# Mutations in a minibinder against YtxJ

A methionine, on a helix that also carries two acidic side chains, marks the site on the bacterial bacillithiol system redox-active protein YtxJ where this 84-residue, three-helix minibinder sits. All structures and outcomes here are computational predictions, untested by experiment.

Target: MMDWVCYDRNVPATLTPLRSVAELDEALAQSAENPLLLFKHSVECGTSLMALDELKRHLEDASDAVLYRLITVQTEREVSDTTVTRLGVPHRSPQVILVRAGEAVWNASHLQITAEALRAAELSHI

Starting binder: SPEAEIRAEARELRRDIESQEEVRRELFRAARAAADGDGEAKRRVAELRKQNREQGKLMYKKWQRIRKLAAEQGLSLSMLFRDN

Structure prediction before any mutation:
């Protein structure tokens, strides 16, 4: 199942998939102590591949204090939809959402997802 | 200028993204019709999946080129793709 997405073999261990709403809610709760970066993406989407590349570049230098979680929209649709209701951020794919204490403090989508933007957002909001 | 050429390629990539989004929306609709038993929709899904994959590969190659050229010119990807 995850084998259909090339990212699975090239995803850093620190980018952990969310497979249920319960796991999302746990991550949101943990964001009170450790900032959470959610990455929503779609398989076979060109901009999702671009965004994953940029996230991987960012993770080479990322702080150990940030939690990184992956939501694959096609296989985890309920989790993806729940981010909209929990965080109030309209859905996009690909999308990154930076969360602190259960609240979205920054997001970016499509071509705006760059290693530079991720670094700046974490410096500004963490 | 090299910067002008990079910016032109970035604009083209934005158009390619819009095109793939249109294909992905059509793919969603065809997949729903195929699930309802429409045989023509099933063939259309296969065609759209192929188109979507090929578009994605070409876009990714263009992105990699833009990233390389931008780095050579000291241009920030964030500034290149800012919304203005």
């Amino acid at each position: 199942m995850m084998d259909w997405v090339c990212y699975d073999r090239n995803v850093p261990a620190t980018l952990t998939p969310l497979r249920s709403v319960a796991e999302l809610d746990e991550a949101l709760a943990q964001s009170a102590e450790n900032p959470l970066l959610l990455f929503k993406h779609s398989v076979e989407c060109g901009t999702s591949l671009m965004a994953l590349d940029e996230l991987k570049r960012h993770l080479e230098d990322a702080s150990d204090a940030v939690l990184y979680r992956l939501i694959t929209v096609q296989t985890e649709r309920e989790v993806s939809d729940t981010t909209v209701t929990r965080l109030g951020v309209p859905h996009r794919s690909p999308q990154v959402i930076l969360v602190r204490a259960g609240e979205a403090v920054w997001n970016a989508s499509h071509l705006q997802i760059t290693a530079e933007a991720l670094r700046a957002a974490e410096l500004s909001h963490i | 200028s090299p910067e002008a050429e990079i910016r032109a390629e970035a604009r083209e990539l934005r158009r390619d993204i819009e095109s793939q989004e249109e294909v992905r929306r059509e793919l969603f609709r065809a997949a729903r019709a195929a699930a309802d038993g429409d045989g023509e929709a099933k063939r259309r899904v296969a065609e759209l999946r192929k188109q979507n994959r090929e578009q994605g590969k070409l876009m990714y190659k263009k992105w990699q080129r833009i990233r390389k050229l931008a780095a050579e010119q000291g241009l920030s990807l964030s500034m290149l793709f800012r919304d203005n």

Each candidate is made from, and compared with, the best design so far, called the parent. Mutations are always in the binder.

## Trp63 to Met and Ser78 to Asn

Trp63, on helix 2, rests against target Met50 and Glu54, while Ser78, on helix 3, hydrogen-bonds to target Thr114. With Met and Asn in their places, the candidate ranks far worse and is dropped. No reliable binding arrangement emerges. Losing the aromatic ring may matter, but the two effects cannot be separated.

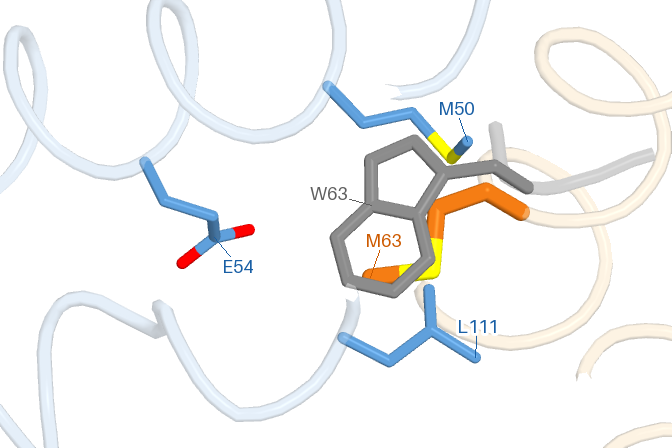
Trp63 to Met, with the old side chain gray, the new one orange, and target Met50, Glu54 and Leu111 blue. Only one of the repeated predictions is pictured each time, with dashes for its possible hydrogen bonds; the description keeps to bonds found in a majority of the models.

## Trp63 to Tyr

Tyrosine replaces the tryptophan lying on target Met50 and Glu54. This candidate ranks far better and becomes the parent. Tyr63 keeps both contacts, adds target Asp53 and hydrogen-bonds to Glu54, although binder Arg67 loses its salt bridge to Asp53. A ring tipped with a hydroxyl probably suits a methionine flanked by acids.

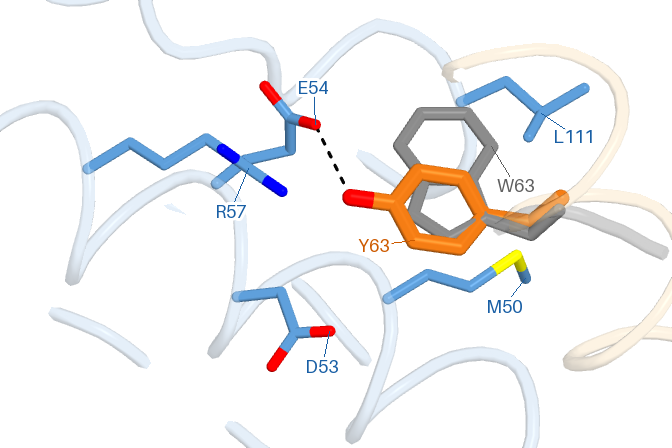
Trp63 to Tyr beside target Met50, Asp53 and Glu54.

## Arg53 to Leu

Arg53, on helix 2, has no persistent target contact when it is changed to leucine. The ranking hardly moves, and the parent stays. Leu53 reaches target Trp4, apparently to little benefit.

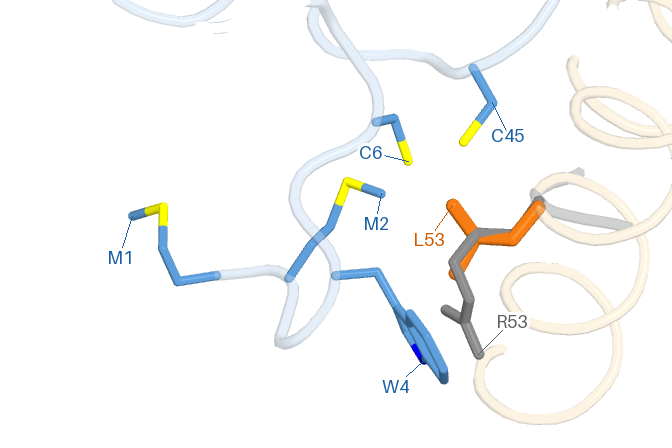
Arg53 to Leu near target Met2, Trp4 and Cys6.

## Tyr63 to Gln

Glutamine replaces the tyrosine spanning target Met50, Asp53 and Glu54. The candidate ranks far worse and is discarded. Its placement on the target is uncertain, suggesting that hydrogen-bonding ability without the ring is insufficient.

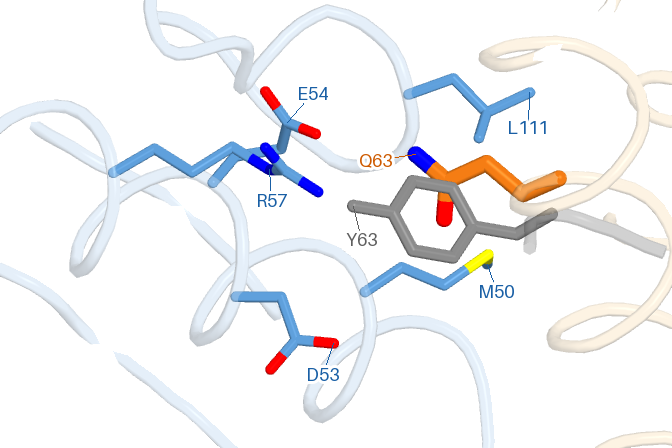
Tyr63 to Gln with target Met50, Asp53 and Glu54.

## Arg67 to Pro

Arg67, on helix 2, now forms a salt bridge with target Glu54 and lies against the like-charged target Arg57. Proline here ranks far worse, so arginine stays. No dependable complex is predicted, plausibly because proline, lacking a backbone NH, disrupts the helix carrying binder Tyr63.

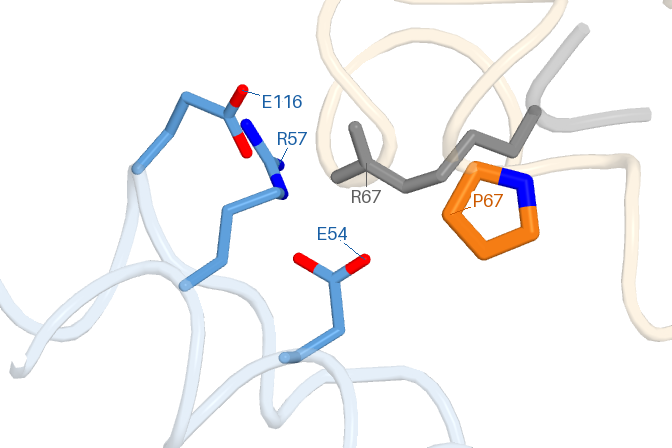
Arg67 to Pro near target Glu54, Arg57 and Glu116.

## Leu27 to Arg and Ser78 to Glu

Leu27, on helix 1 and without a stable target contact, becomes arginine, while Ser78, bonded to target Thr114, becomes glutamate. The pair ranks worse and is not kept. Binder Arg27 and Arg67 gain salt bridges to target Glu44 and Glu116, respectively, but Glu78 loses the hydrogen bond and binder Leu13 leaves target Leu111. Placing an acid near Glu116 may contribute, though neither mutation is tested alone.

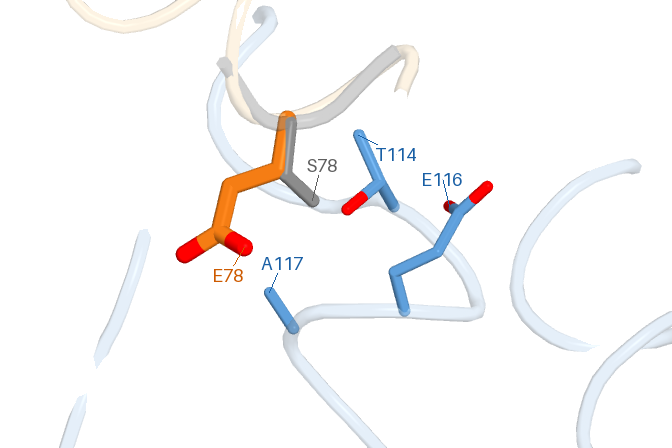
Ser78 to Glu beside target Thr114, Glu116 and Ala117.

## Tyr63 to Gly and Arg67 to Glu

Glycine removes the ring over target Met50, and glutamate reverses the charge facing target Glu54 and Arg57. Together they rank far worse, and both are dropped. The binder docks differently: Gly63 grazes target Leu49, while Glu67 meets target Tyr7, close to the target acids Asp8 and Asp53. Lost packing, a more flexible helix and repulsion could all contribute.

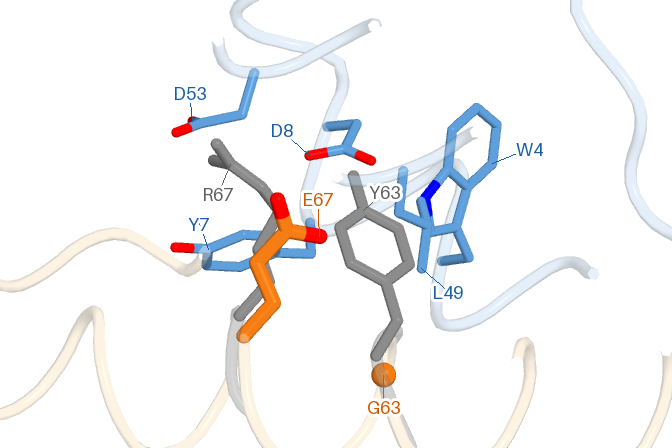
Tyr63 to Gly and Arg67 to Glu, with the old binder overlaid on the new pose, near target Tyr7, Asp8, Leu49 and Asp53.

## Tyr63 to Asp

Aspartate takes the place of the tyrosine that covers target Met50 and bonds to Glu54. The result ranks far worse, leaving the parent unchanged. Asp63 contacts only Met50, and binder Tyr60 loses its hold on target Asp53. A short acid seems poorly matched to this acidic helix.

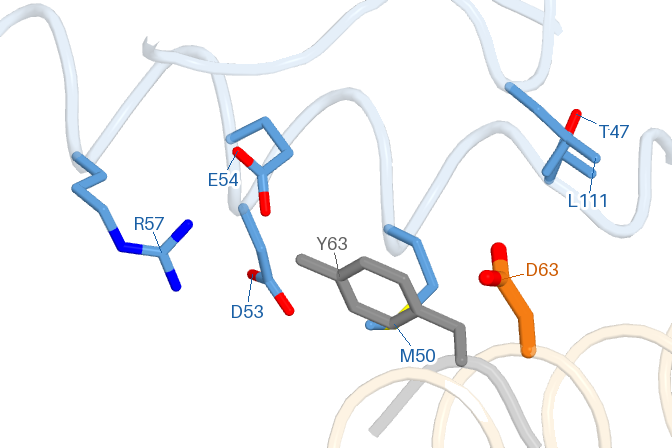
Tyr63 to Asp facing target Met50, Asp53 and Glu54.

## Ile17 to Val and Ser78 to Thr

Ile17, on helix 1 against target Thr47 and Leu111, shrinks to valine, and Ser78, bonded to target Thr114, becomes threonine. The candidate ranks better, and both mutations carry forward. Each keeps its partners, with Val17 adding target His110 and Thr78 a hydrogen bond to target Glu116. Binder Leu13 also reaches target Met50, and binder Arg24 bonds to the backbone of target Ser93. Either mutation could underlie the gain.

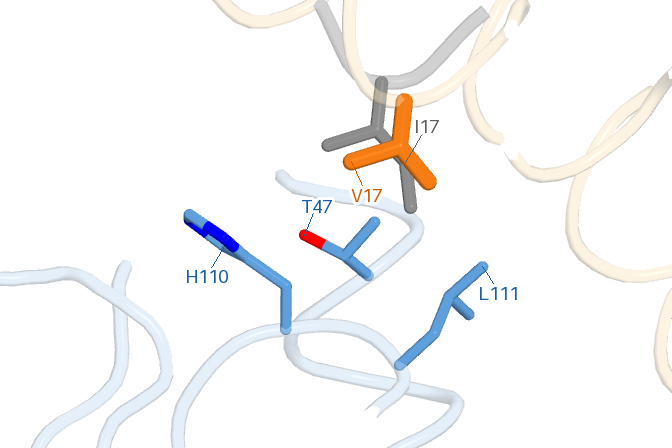
Ile17 to Val among target Thr47, His110 and Leu111.

## Gly56 to Ser

Gly56, on helix 2, only brushes target Trp4 and Gly46. Serine ranks about the same and is not adopted. It skims target Cys45 and Gly46, and small contact gains and losses elsewhere may cancel.

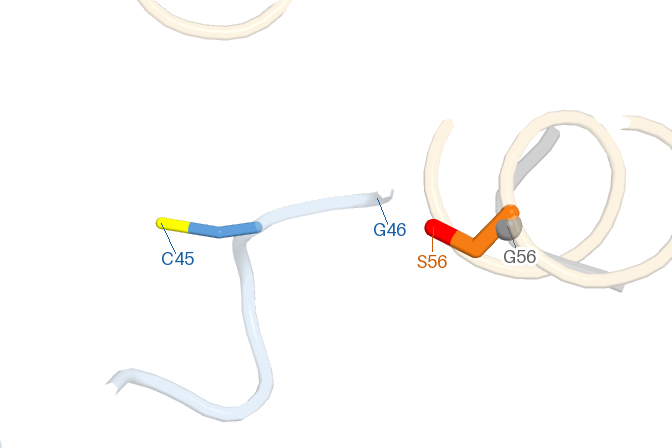
Gly56 to Ser next to target Cys45 and Gly46.

## Leu13 to Tyr

Leu13, on helix 1, touches target Met50 and Leu111. With tyrosine there the design ranks worse, so leucine remains. Tyr13 has the same partners, but surrounding contacts are reshuffled, with binder Val17 losing target His110. The larger ring may unsettle its neighbours.

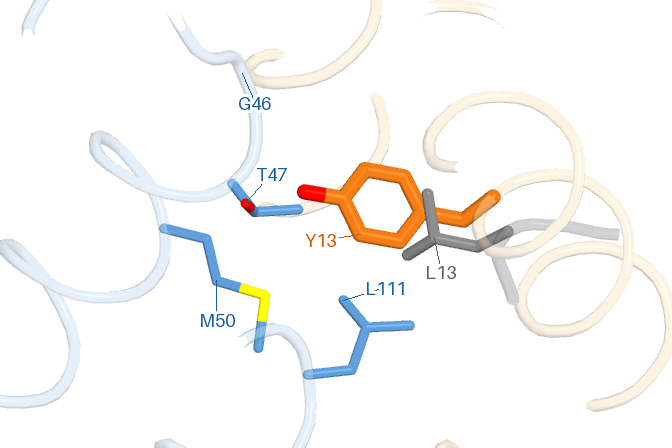
Leu13 to Tyr beside target Met50 and Leu111.

## Gln20 to Glu

Gln20, on helix 1, makes only glancing contact with target Cys45, Gly46 and Thr47. Glutamate ranks better, giving a new parent. Glu20 settles against Cys45 and Gly46 and hydrogen-bonds to the Gly46 and Thr47 backbone and the Thr47 side chain. Its carboxylate probably caps the free NH groups at the start of this target helix, outweighing hydrogen bonds lost by binder Arg24 and Asn52.

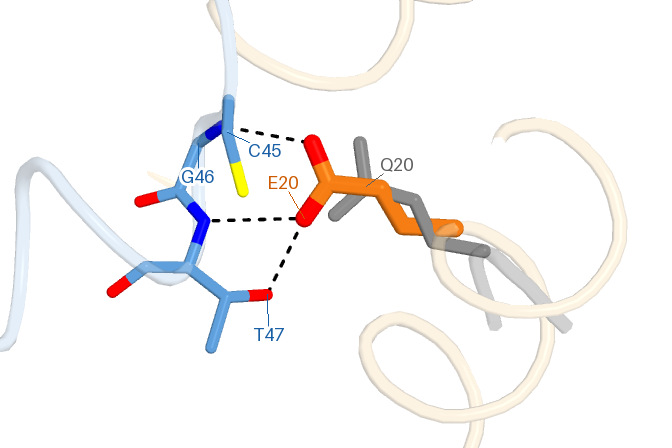
Gln20 to Glu with target Cys45, Gly46 and Thr47.

## Arg53 to Ile and Tyr63 to Ile

Isoleucine replaces both Arg53, now resting on target Trp4, and Tyr63, on target Met50, Asp53 and Glu54. This combination ranks far worse and is set aside. Ile53 touches Trp4 and target Glu44, whereas Ile63 retains only Met50. Earlier single mutations make the missing tyrosine the likelier cause, though this candidate does not isolate it.

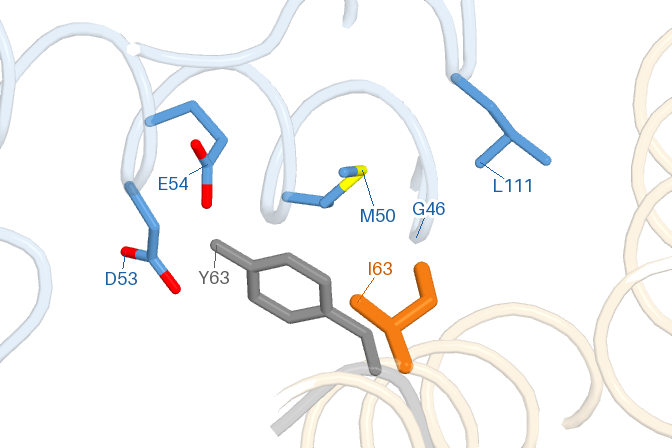
Tyr63 to Ile near target Met50, Asp53 and Glu54.

## Glu20 to Gln and Phe28 to Ala

Glu20, bonded to target Gly46 and Thr47, reverts to glutamine, while Phe28, on helix 1 against target Arg77, becomes alanine. The candidate ranks worse, and the parent stands. The hydrogen bonds at position 20 and the Arg77 contact disappear. The reversion alone could explain this, leaving the contribution of Phe28 unresolved.

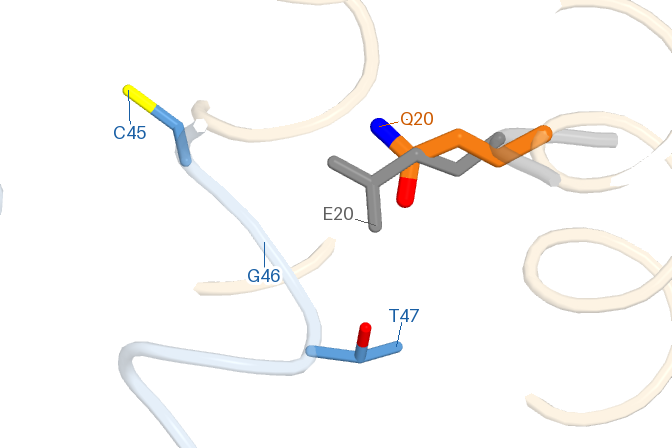
Glu20 to Gln beside target Cys45, Gly46 and Thr47.

## Lys57 to Ile

Lys57, on helix 2, leans on target Trp4. Changing it to isoleucine leaves the ranking essentially level, and lysine is retained. Ile57 contacts target Met2, Trp4 and Tyr7, but extra packing near the target's N terminus seems to add little.

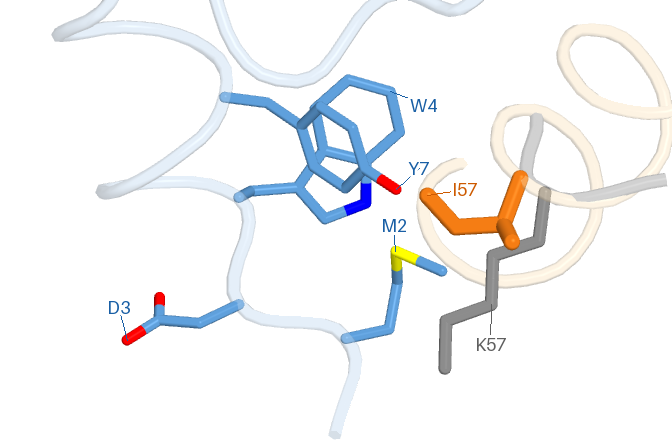
Lys57 to Ile among target Met2, Trp4 and Tyr7.

## Arg82 to Ala

Arg82, in the binder's tail, grazes target Gln112. The alanine candidate ranks alongside the parent and is not kept. Ala82 has no lasting contact, and binder Phe81 loses its backbone hydrogen bond to Gln112, suggesting that this bond is dispensable.

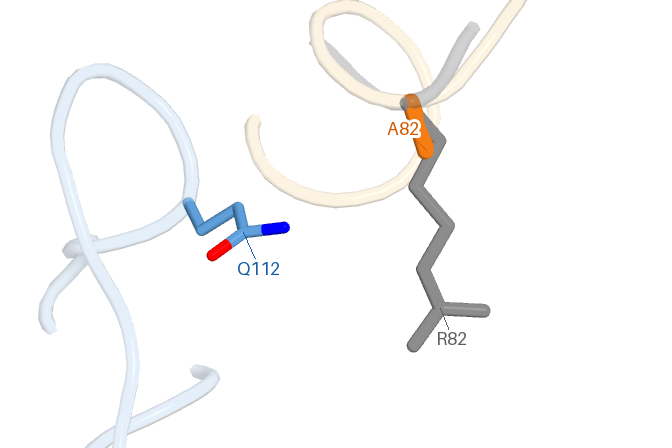
Arg82 to Ala near target Gln112.

## Arg53 to Met

Methionine replaces the arginine lying against target Trp4. There is no appreciable change in rank, so the parent stays. Met53 makes no consistent target contact, which again implies that Trp4 matters little.

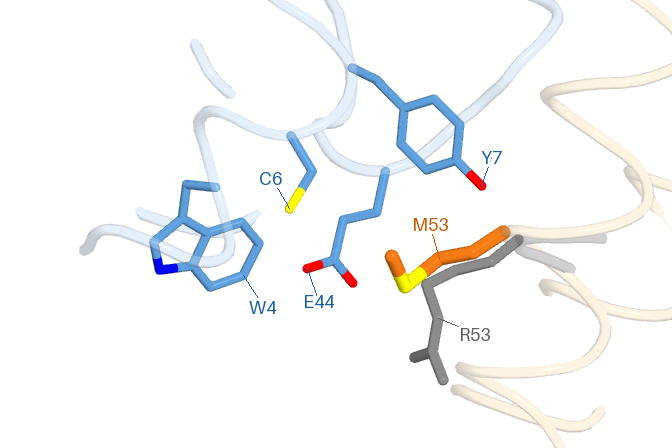
Arg53 to Met with target Trp4, Tyr7 and Glu44.

## Arg67 to Leu

Arg67, paired with target Glu54 and close to target Arg57, becomes leucine. It ranks about the same and is not carried forward. Leu67 still touches Arg57. Losing an attraction and a repulsion together may balance out, and leucine, unlike proline, suits a helix.

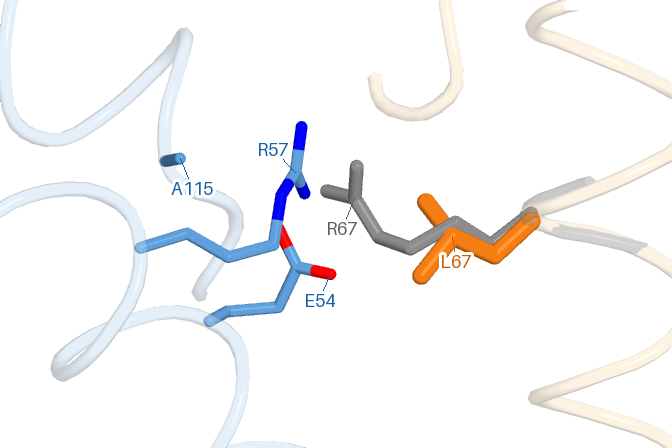
Arg67 to Leu beside target Glu54, Arg57 and Ala115.

## The final design

The best design combines Trp63 to Tyr, Ile17 to Val, Ser78 to Thr and Gln20 to Glu. It ranks far better than the start, and its interface is predicted with confidence.

Final binder: SPEAEIRAEARELRRDVESEEEVRRELFRAARAAADGDGEAKRRVAELRKQNREQGKLMYKKYQRIRKLAAEQGLSLTMLFRDN

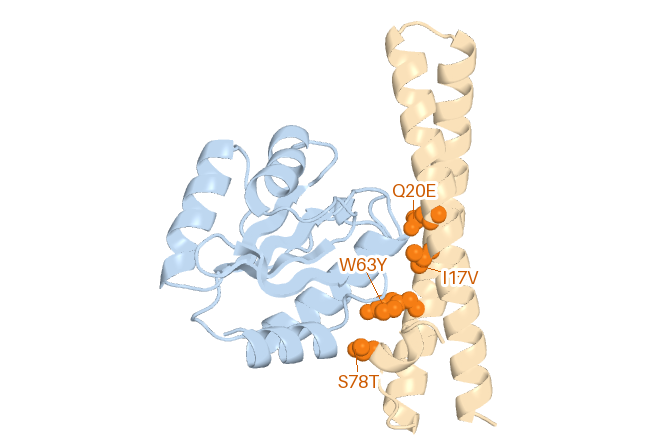
The final complex, with the target pale blue, the binder pale orange and side chains that differ from the start as orange spheres.

## What YtxJ wants from a binder

The predictions most clearly favor tyrosine at binder position 63, with its ring on target Met50 and its hydroxyl bonded to Glu54. They also favor glutamate at 20, accepting hydrogen bonds from target Gly46 and Thr47. Val17, by target His110 and Leu111, and Thr78, bonded to target Thr114 and Glu116, are favored as a pair: one compact hydrophobic side chain and one small hydroxyl-bearing one. Binder Leu13 bridges target Met50 and Leu111. Binder Tyr60 and Phe81 add aromatic contacts with target Asp53 and Leu111, respectively, though neither is varied.

The predictions argue against giving up the ring at 63, placing proline at 67 or enlarging Leu13 to tyrosine. The mutations tried alone at 53, 56, 57 and 82 make little difference, so extra contacts around target Trp4 should not be taken as a sign of stronger predicted binding.